# Swapping side chains in an antibody against NusG

The target is the bacterial transcription termination/antitermination protein NusG: MSEKKWYALRVYSGKEALAKAHIEHEIKLQGIKDKVGHIIIPSENIIEMKDGKKRVKNRVFFPGYMIIEMVMDSQTKHIIENAPGVVSFVGPKNQPTPLRESEVKSILSKIEKSRETEVKGKVSVPFKVGDPIRVIDGPFNDFTGFVEEINEEKNKVKVNISIFGRPTPVELDFLQVELEK

The starting antibody Fv, with heavy and light chains each numbered sequentially: VH: QVQLVQSGGGVVQPRRSLRLSCAASGFTFSDHDMHWVRQAPGKGLEWVAVITMLFGEKYYADSVKGRFTVSRDNSKNTLYLQMNSLRAEDTSVYYCARQKIFYLGSGDYALAFDTWGQGTLVTVSS VL: QPVLTQPPSASGSPGQRVTISCSGSSSNIGSNSVNWYQQLPGTAPKLLIYSNNKRPSGVPDRFSGSKSGTSASLAISGLQSEDEAVYYCAAEDYRIPFSNVFGGGTKLTVL

Structure prediction before any mutation:
């Protein structure tokens, strides 16, 4: 019984988004979607005002890297490392080293903390403590969890999301989450 | 003020070893890939090595692979180059360089060496 | 042998425009942006141009760059005596991850 772990991929600098798209295509084509979880380019979204509009600007933190949640076996390793744009897994050639839980949490948390978020006015809160939620923005996008705490004064919500099969508390803005149906 | 201050050079005999240091200040050292670049007397620049910020991966020019080791100590804001089995052709001024990410908008970026150390001369002669 | 090819020297009179060429291959300039470094006599290199044609803060607008295919060019207009230096082009080369390759350098003399 194999569980998913996090691995780092070396990709060509400046080609991270293209490599991710190729990996996602190969996962679907080769029928291994059940063995692959999240694929994350370590980057931040910055909201800026330009010409009176909000614009989301993406900035890569770690050029030439991405992290991938997957079951590591000979099939998945072969498919992923041979996807266009991928140079190699980080670690020994035959047995890539899974990232430590602390490393993954550190990378994801750094990405979230470096985001610039501008909240204008009062945000209506459509959820309560204990509600199931899905993250819709930021490095935790598409993760699911439950509301632990709501701070209406600061427009923040503390959620427990599942990382490595464990509840992990993360503080997010109200606009980054929605109710899970 | 962003600075890279180098030390550790000198004259050494062939087949001996030397360690260069590059002390960083004025920026968050752990947020940057760091490089070594050398320049033989009267010659051009030659890239030597890099150590990455995220996982400490190390890559080398073919001319030094197997003999040189780049390393970093983020708690001391210091970059190192361990040079073993030195040869006469390794005689150069060695520069450390900080790689900076220049954001170009729309998710694009460029990489360049925006800050260089003052250089450290290594002379390999018998 | 430098991986990128530059003329070994160039010259111009004050006020003139000088162009320095840089030639590479598909694994470096053809696929990646080009940087230019200025090395004044007795000093470390200084970043002059990044991303083919962009200037970092403090670099005068009389320095400009361009790239076409596997070749790049640095132009210096309004040439001044302090521009006398060696100029290097550089690019990442995919054959060694995270690597950089340099040109052989062009020594610019101001007449």

All structures and binding effects here are computed predictions, not measurements.

1. Problem: What does heavy F55->Y do in CDR-H2? Solution: By the model, the mutant is much less likely to bind. F55 nestles among target A8, Y65, V90, L99 and I107, while the tyrosine version finds no reliable pose. This largely greasy pocket probably cannot accommodate the added hydroxyl.

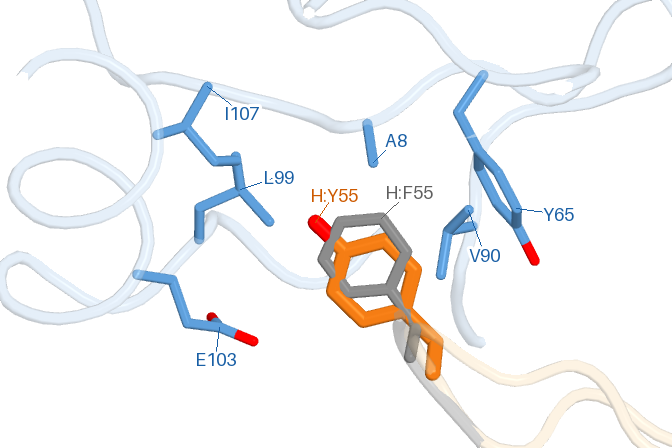
Heavy F55->Y, with the old side chain gray, the new one orange, and target residues including A8, Y65, V90 and L99 blue. Here and below, any dashes link polar atoms that lie close in one sampled model; the discussion ignores those that don't recur across predictions.

2. Problem: What if heavy L54->Y (CDR-H2) is paired with light F98->D (CDR-L3)? Solution: The predicted chance of binding stays about level. Y54 keeps leucine's contacts with target F62 and I107 but loses Y65. D98 trades packing against target R10 and Y65 for a salt bridge to R10 and a hydrogen bond to S13. Gains and losses may cancel, and neither swap is kept.

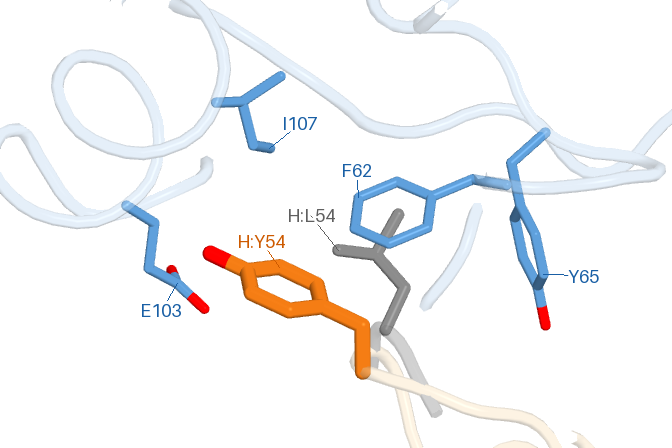
Heavy L54->Y beside target F62, Y65 and I107.

3. Problem: How does heavy M53->W fare in CDR-H2? Solution: The model finds it less likely to bind. Tryptophan rests on target F62 as methionine does, but neighboring heavy L54 loses touch with target I107. The bulky ring may nudge the loop out of place.

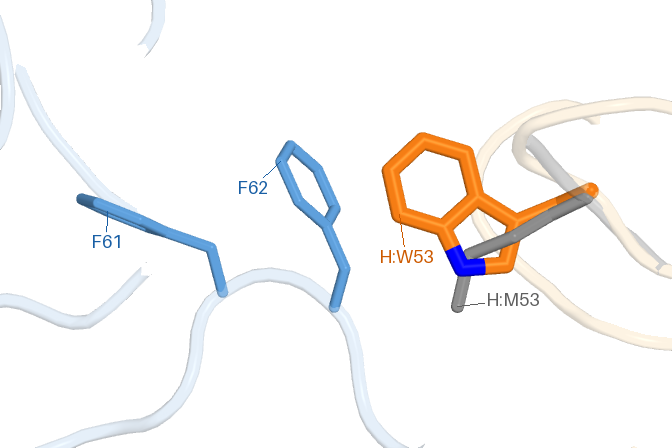
Heavy M53->W near target F61 and F62, with the old binder overlaid on the new pose.

4. Problem: What comes of heavy L54->V? Solution: Binding is about as likely as before, by the model, so leucine stays. The shorter valine still meets target F62 and Y65 but no longer reaches I107, a contact that seems dispensable here.

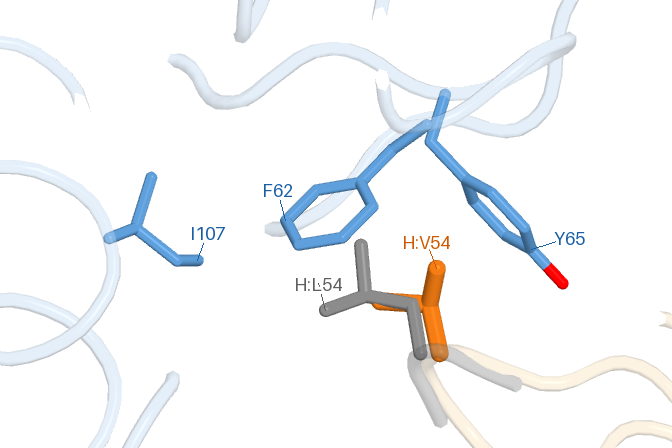
Heavy L54->V with target F62, Y65 and I107.

5. Problem: What about heavy T52->N (CDR-H2) with light E92->Q (CDR-L3)? Solution: The model sees little difference, and the pair is dropped. Like threonine, the small, polar asparagine lies against target Y65 and hydrogen bonds to it. Light E92 only grazes target R10 and S13, and glutamine grazes just S13.

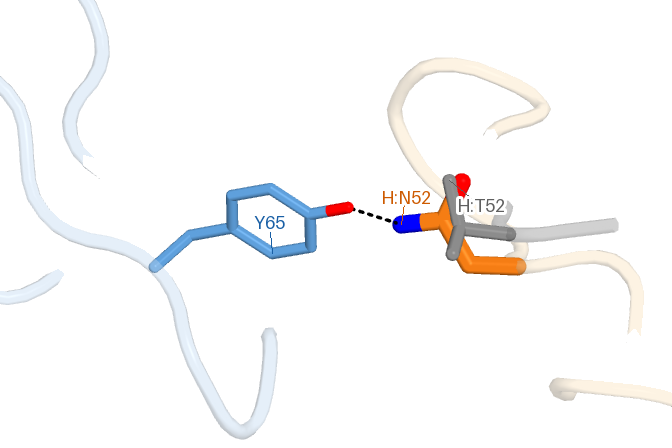
Heavy T52->N next to target Y65.

6. Problem: What follows from heavy Y109->T in CDR-H3? Solution: This mutant is far less likely to bind, and the model cannot place it with confidence. Y109 lies across target G14, E16, V60 and P63, hydrogen bonding to E16 and the G14 backbone. Threonine keeps a hydroxyl but presumably lacks the reach and broad surface to do the same.

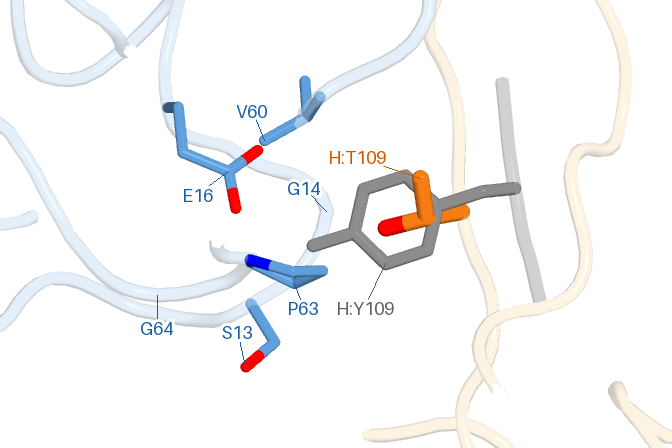
Heavy Y109->T among target G14, E16, V60 and P63.

7. Problem: How do heavy L54->D and light F98->Y behave together? Solution: In the model, binding becomes much less likely, with no dependable pose. Aspartate brings a charge where leucine meets target F62, Y65 and I107, and tyrosine adds a hydroxyl where F98 meets target R10 and Y65. Burying either polar group could be costly, but the pair leaves the cause open.

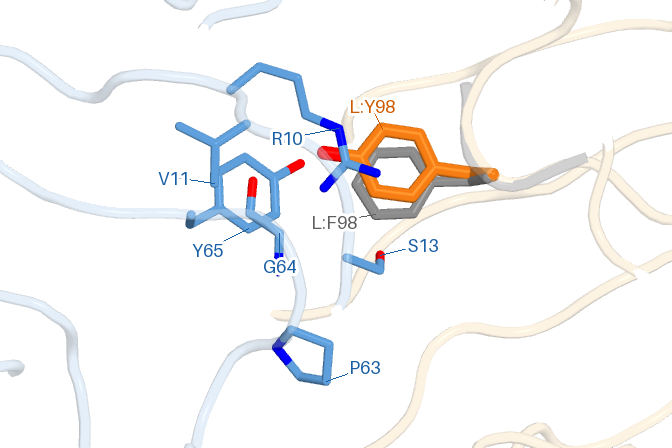
Light F98->Y near target R10, G64 and Y65, with the mutant overlaid on the earlier design's pose.

8. Problem: What is the effect of light S31->P in CDR-L1? Solution: The mutant is more likely to bind, by the model, and becomes the running best. Serine only brushes target K15, whereas the proline's backbone hydrogen bonds to it. Elsewhere, target R10 gains packing and a salt bridge from heavy E57, and a hydrogen bond from heavy Y59. Proline may stiffen its loop, though the contacts do not explain these distant changes.

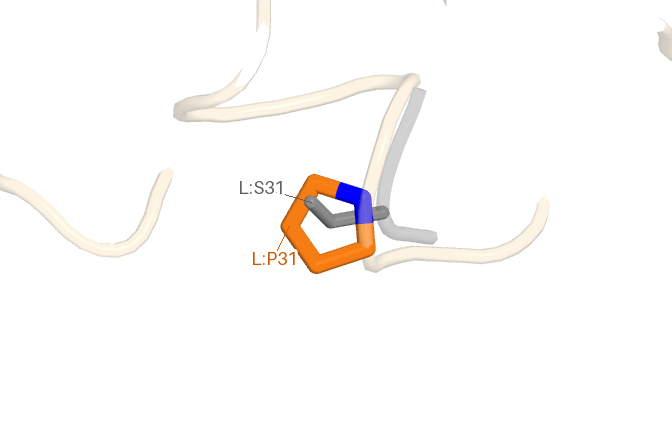
Light S31->P, with no target residue near enough to be drawn.

9. Problem: Where do heavy M53->Y and F55->I take the design? Solution: The model rates it less likely to bind than the running best. Y53 keeps target F62 and adds a hydrogen bond to the F61 backbone, but I55 touches only V90 of the pocket that phenylalanine fills. An underfilled pocket is a plausible cause, although bulk at heavy 53 may contribute.

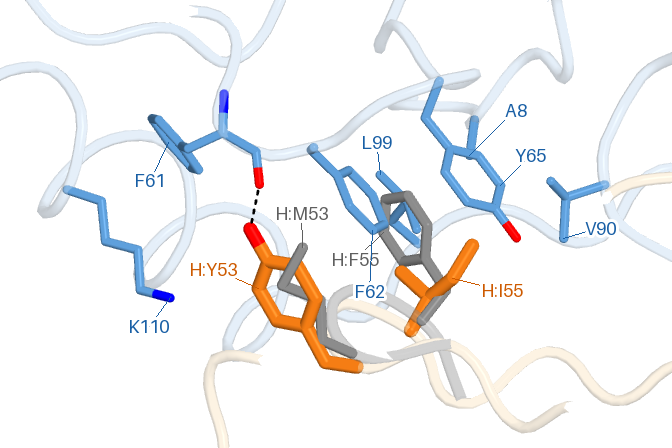
Heavy M53->Y and F55->I with target F61, F62, Y65 and V90, the old binder overlaid on the new pose.

10. Problem: What happens with heavy M53->Q plus heavy S106->D in CDR-H3? Solution: Predicted binding becomes more likely, and both swaps join the running best. Q53 still leans on target F62. S106 has no lasting contact, but aspartate lies against target K57 and N58 and hydrogen bonds to the N58 backbone. Backbone hydrogen bonds also appear from heavy G107 to target N58 and from heavy L54 to target Y65. An acid should suit this lysine- and arginine-rich strand, but neither swap can take sole credit.

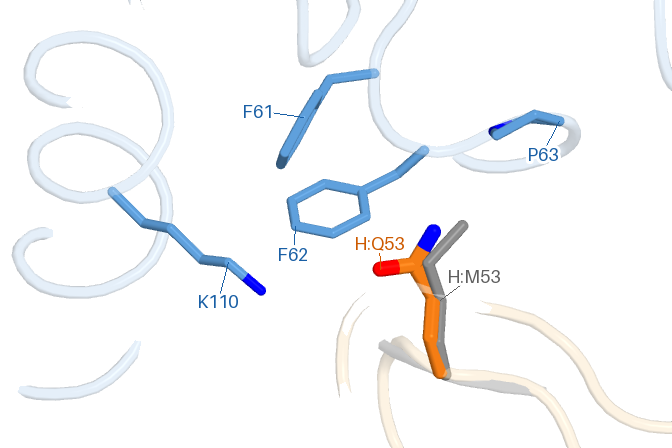
Heavy M53->Q near target F61, F62 and P63.

11. Problem: How does heavy G107->Y play out in CDR-H3? Solution: The model judges it more likely to bind, making it the running best. Tyrosine preserves glycine's backbone hydrogen bond with target N58 and adds packing against A17, I41 and N58. Heavy D106 exchanges its packing on N58 for a further hydrogen bond. The ring probably helps by covering surface that glycine leaves bare.

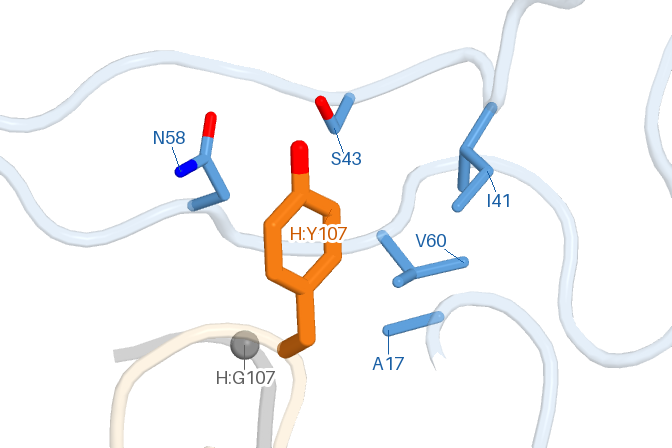
Heavy G107->Y with target A17, I41 and N58.

12. Problem: What does heavy Q53->A change? Solution: The modelled likelihood of binding hardly moves, so Q53 stays. In the running best, glutamine hydrogen bonds to the target F61 backbone. Alanine gives that up but still touches F62, while heavy F55 regains target I107. A long side chain appears unnecessary here.

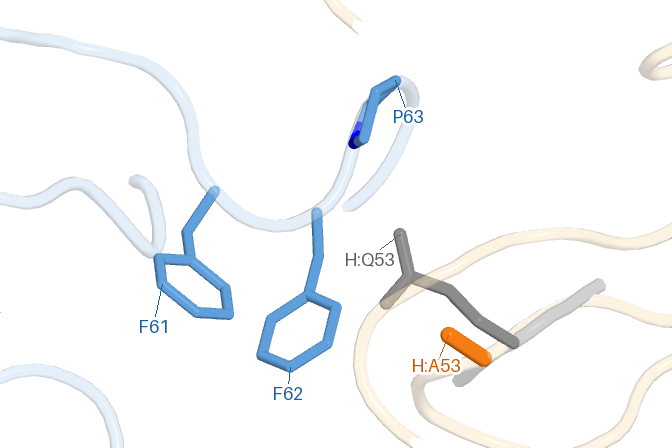
Heavy Q53->A beside target F61, F62 and P63.

13. Problem: What results from heavy E57->Y in CDR-H2? Solution: Binding is far less likely, says the model. Tyrosine still lies against target Y65 and V90 but loses glutamate's salt bridge to R10 and hydrogen bond to Y65. Heavy F55 slips off target A8 and V90, and heavy T52 stops packing against Y65. New contacts from heavy F55 to target I107 and light E92 to target S13 do not compensate. Both lost charge and crowding could matter.

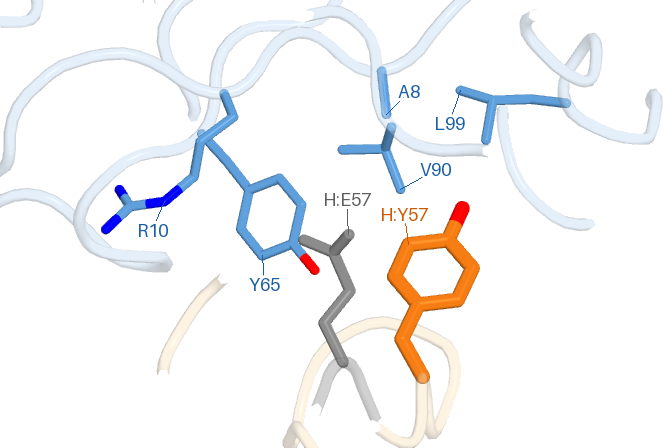
Heavy E57->Y among target R10, Y65 and V90.

14. Problem: And light E92->G? Solution: It is about as likely to bind as the running best, by the model, and is set aside. Glutamate merely skims target S13, glycine holds no contact, and heavy F55 picks up target I107. This side chain seems to contribute little.

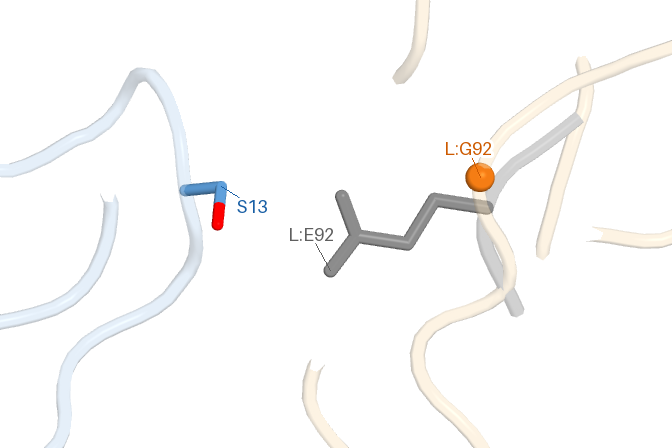
Light E92->G near target S13.

15. Problem: How does the design respond to heavy Y103->L in CDR-H3? Solution: By the model, it is less likely to bind. Leucine keeps the packing against target R59 but loses the hydrogen bond to the V60 backbone. Heavy E57, D106 and Y107 also lose packing on target R10, K57 and A17, respectively, suggesting that tyrosine helps seat the wider interface.

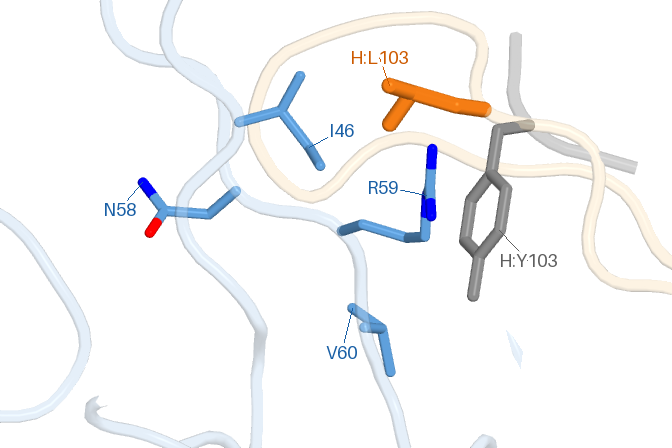
Heavy Y103->L with target N58, R59 and V60.

16. Problem: What does heavy L111->F bring to CDR-H3? Solution: The mutant comes out much less likely to bind in the model. Phenylalanine keeps leucine's contact with target P63 and adds S13. However, heavy Q53 and light P31 lose their hydrogen bonds to target F61 and K15, and heavy T52 loses its packing on target Y65. The larger ring may wedge the partners apart.

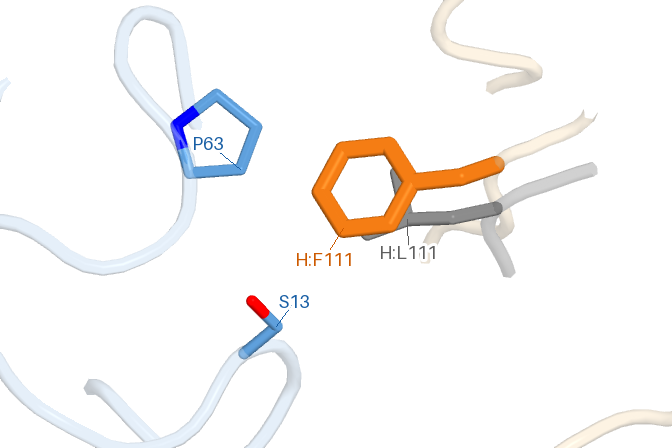
Heavy L111->F beside target S13 and P63.

17. Problem: How does heavy Y103->K turn out? Solution: The model makes binding far less likely. Lysine lies along target R59 and forms a salt bridge with E44, but the V60 backbone hydrogen bond disappears and heavy D106 leaves target K57. Like leucine, lysine lacks tyrosine's ring and hydroxyl, and its positive charge beside R59 may add to the cost.

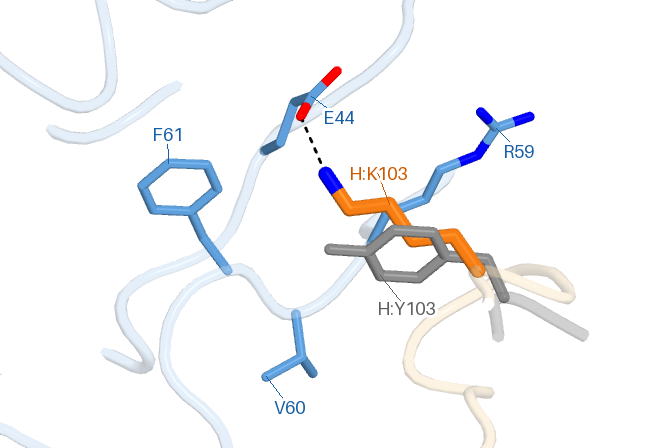
Heavy Y103->K with target E44, R59 and V60.

The overall best is mutant 11, carrying light S31->P and heavy M53->Q, S106->D and G107->Y. By the model, it has a confident interface and is much more likely to bind than the starting design.

Its sequence: VH: QVQLVQSGGGVVQPRRSLRLSCAASGFTFSDHDMHWVRQAPGKGLEWVAVITQLFGEKYYADSVKGRFTVSRDNSKNTLYLQMNSLRAEDTSVYYCARQKIFYLGDYDYALAFDTWGQGTLVTVSS VL: QPVLTQPPSASGSPGQRVTISCSGSSSNIGPNSVNWYQQLPGTAPKLLIYSNNKRPSGVPDRFSGSKSGTSASLAISGLQSEDEAVYYCAAEDYRIPFSNVFGGGTKLTVL

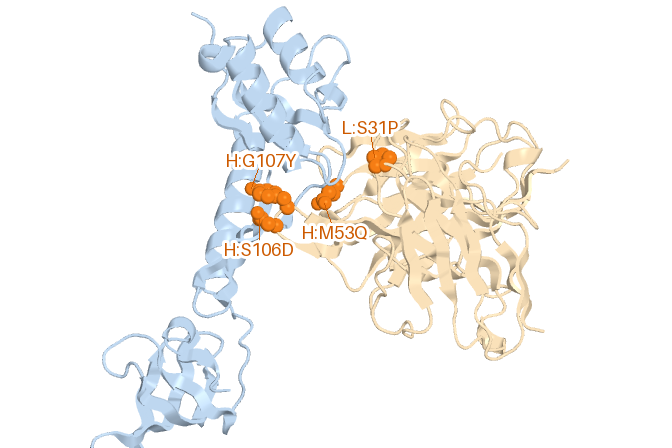
The final complex, with the target pale blue, the binder pale orange and the side chains that differ from the start as orange spheres.

So what does NusG want from a binder? In CDR-H2, the predictions favor phenylalanine at heavy 55 for the pocket of target A8, Y65, V90 and L99, and glutamate at heavy 57 for target R10 and Y65. In CDR-H3, they favor tyrosines: heavy 103 at target R59 and V60, heavy 107 over A17, I41 and N58, and heavy 109 between the E16 helix and P63. Leucine suits heavy 111 against target P63, and proline suits light 31 near target K15. Aspartate at heavy 106 fits the target's K57 and N58, though it is only tested alongside another swap.

Heavy 53 accepts glutamine or alanine, heavy 54 leucine or valine, and light 92 even glycine. The predictions argue against tyrosine at heavy 55 or 57, tryptophan at heavy 53, phenylalanine at heavy 111, and giving up the tyrosines at heavy 103 and 109. They also disfavor pairing heavy D54 with light Y98, or heavy Y53 with heavy I55. They favor reaching unused target surface while leaving these anchors seated.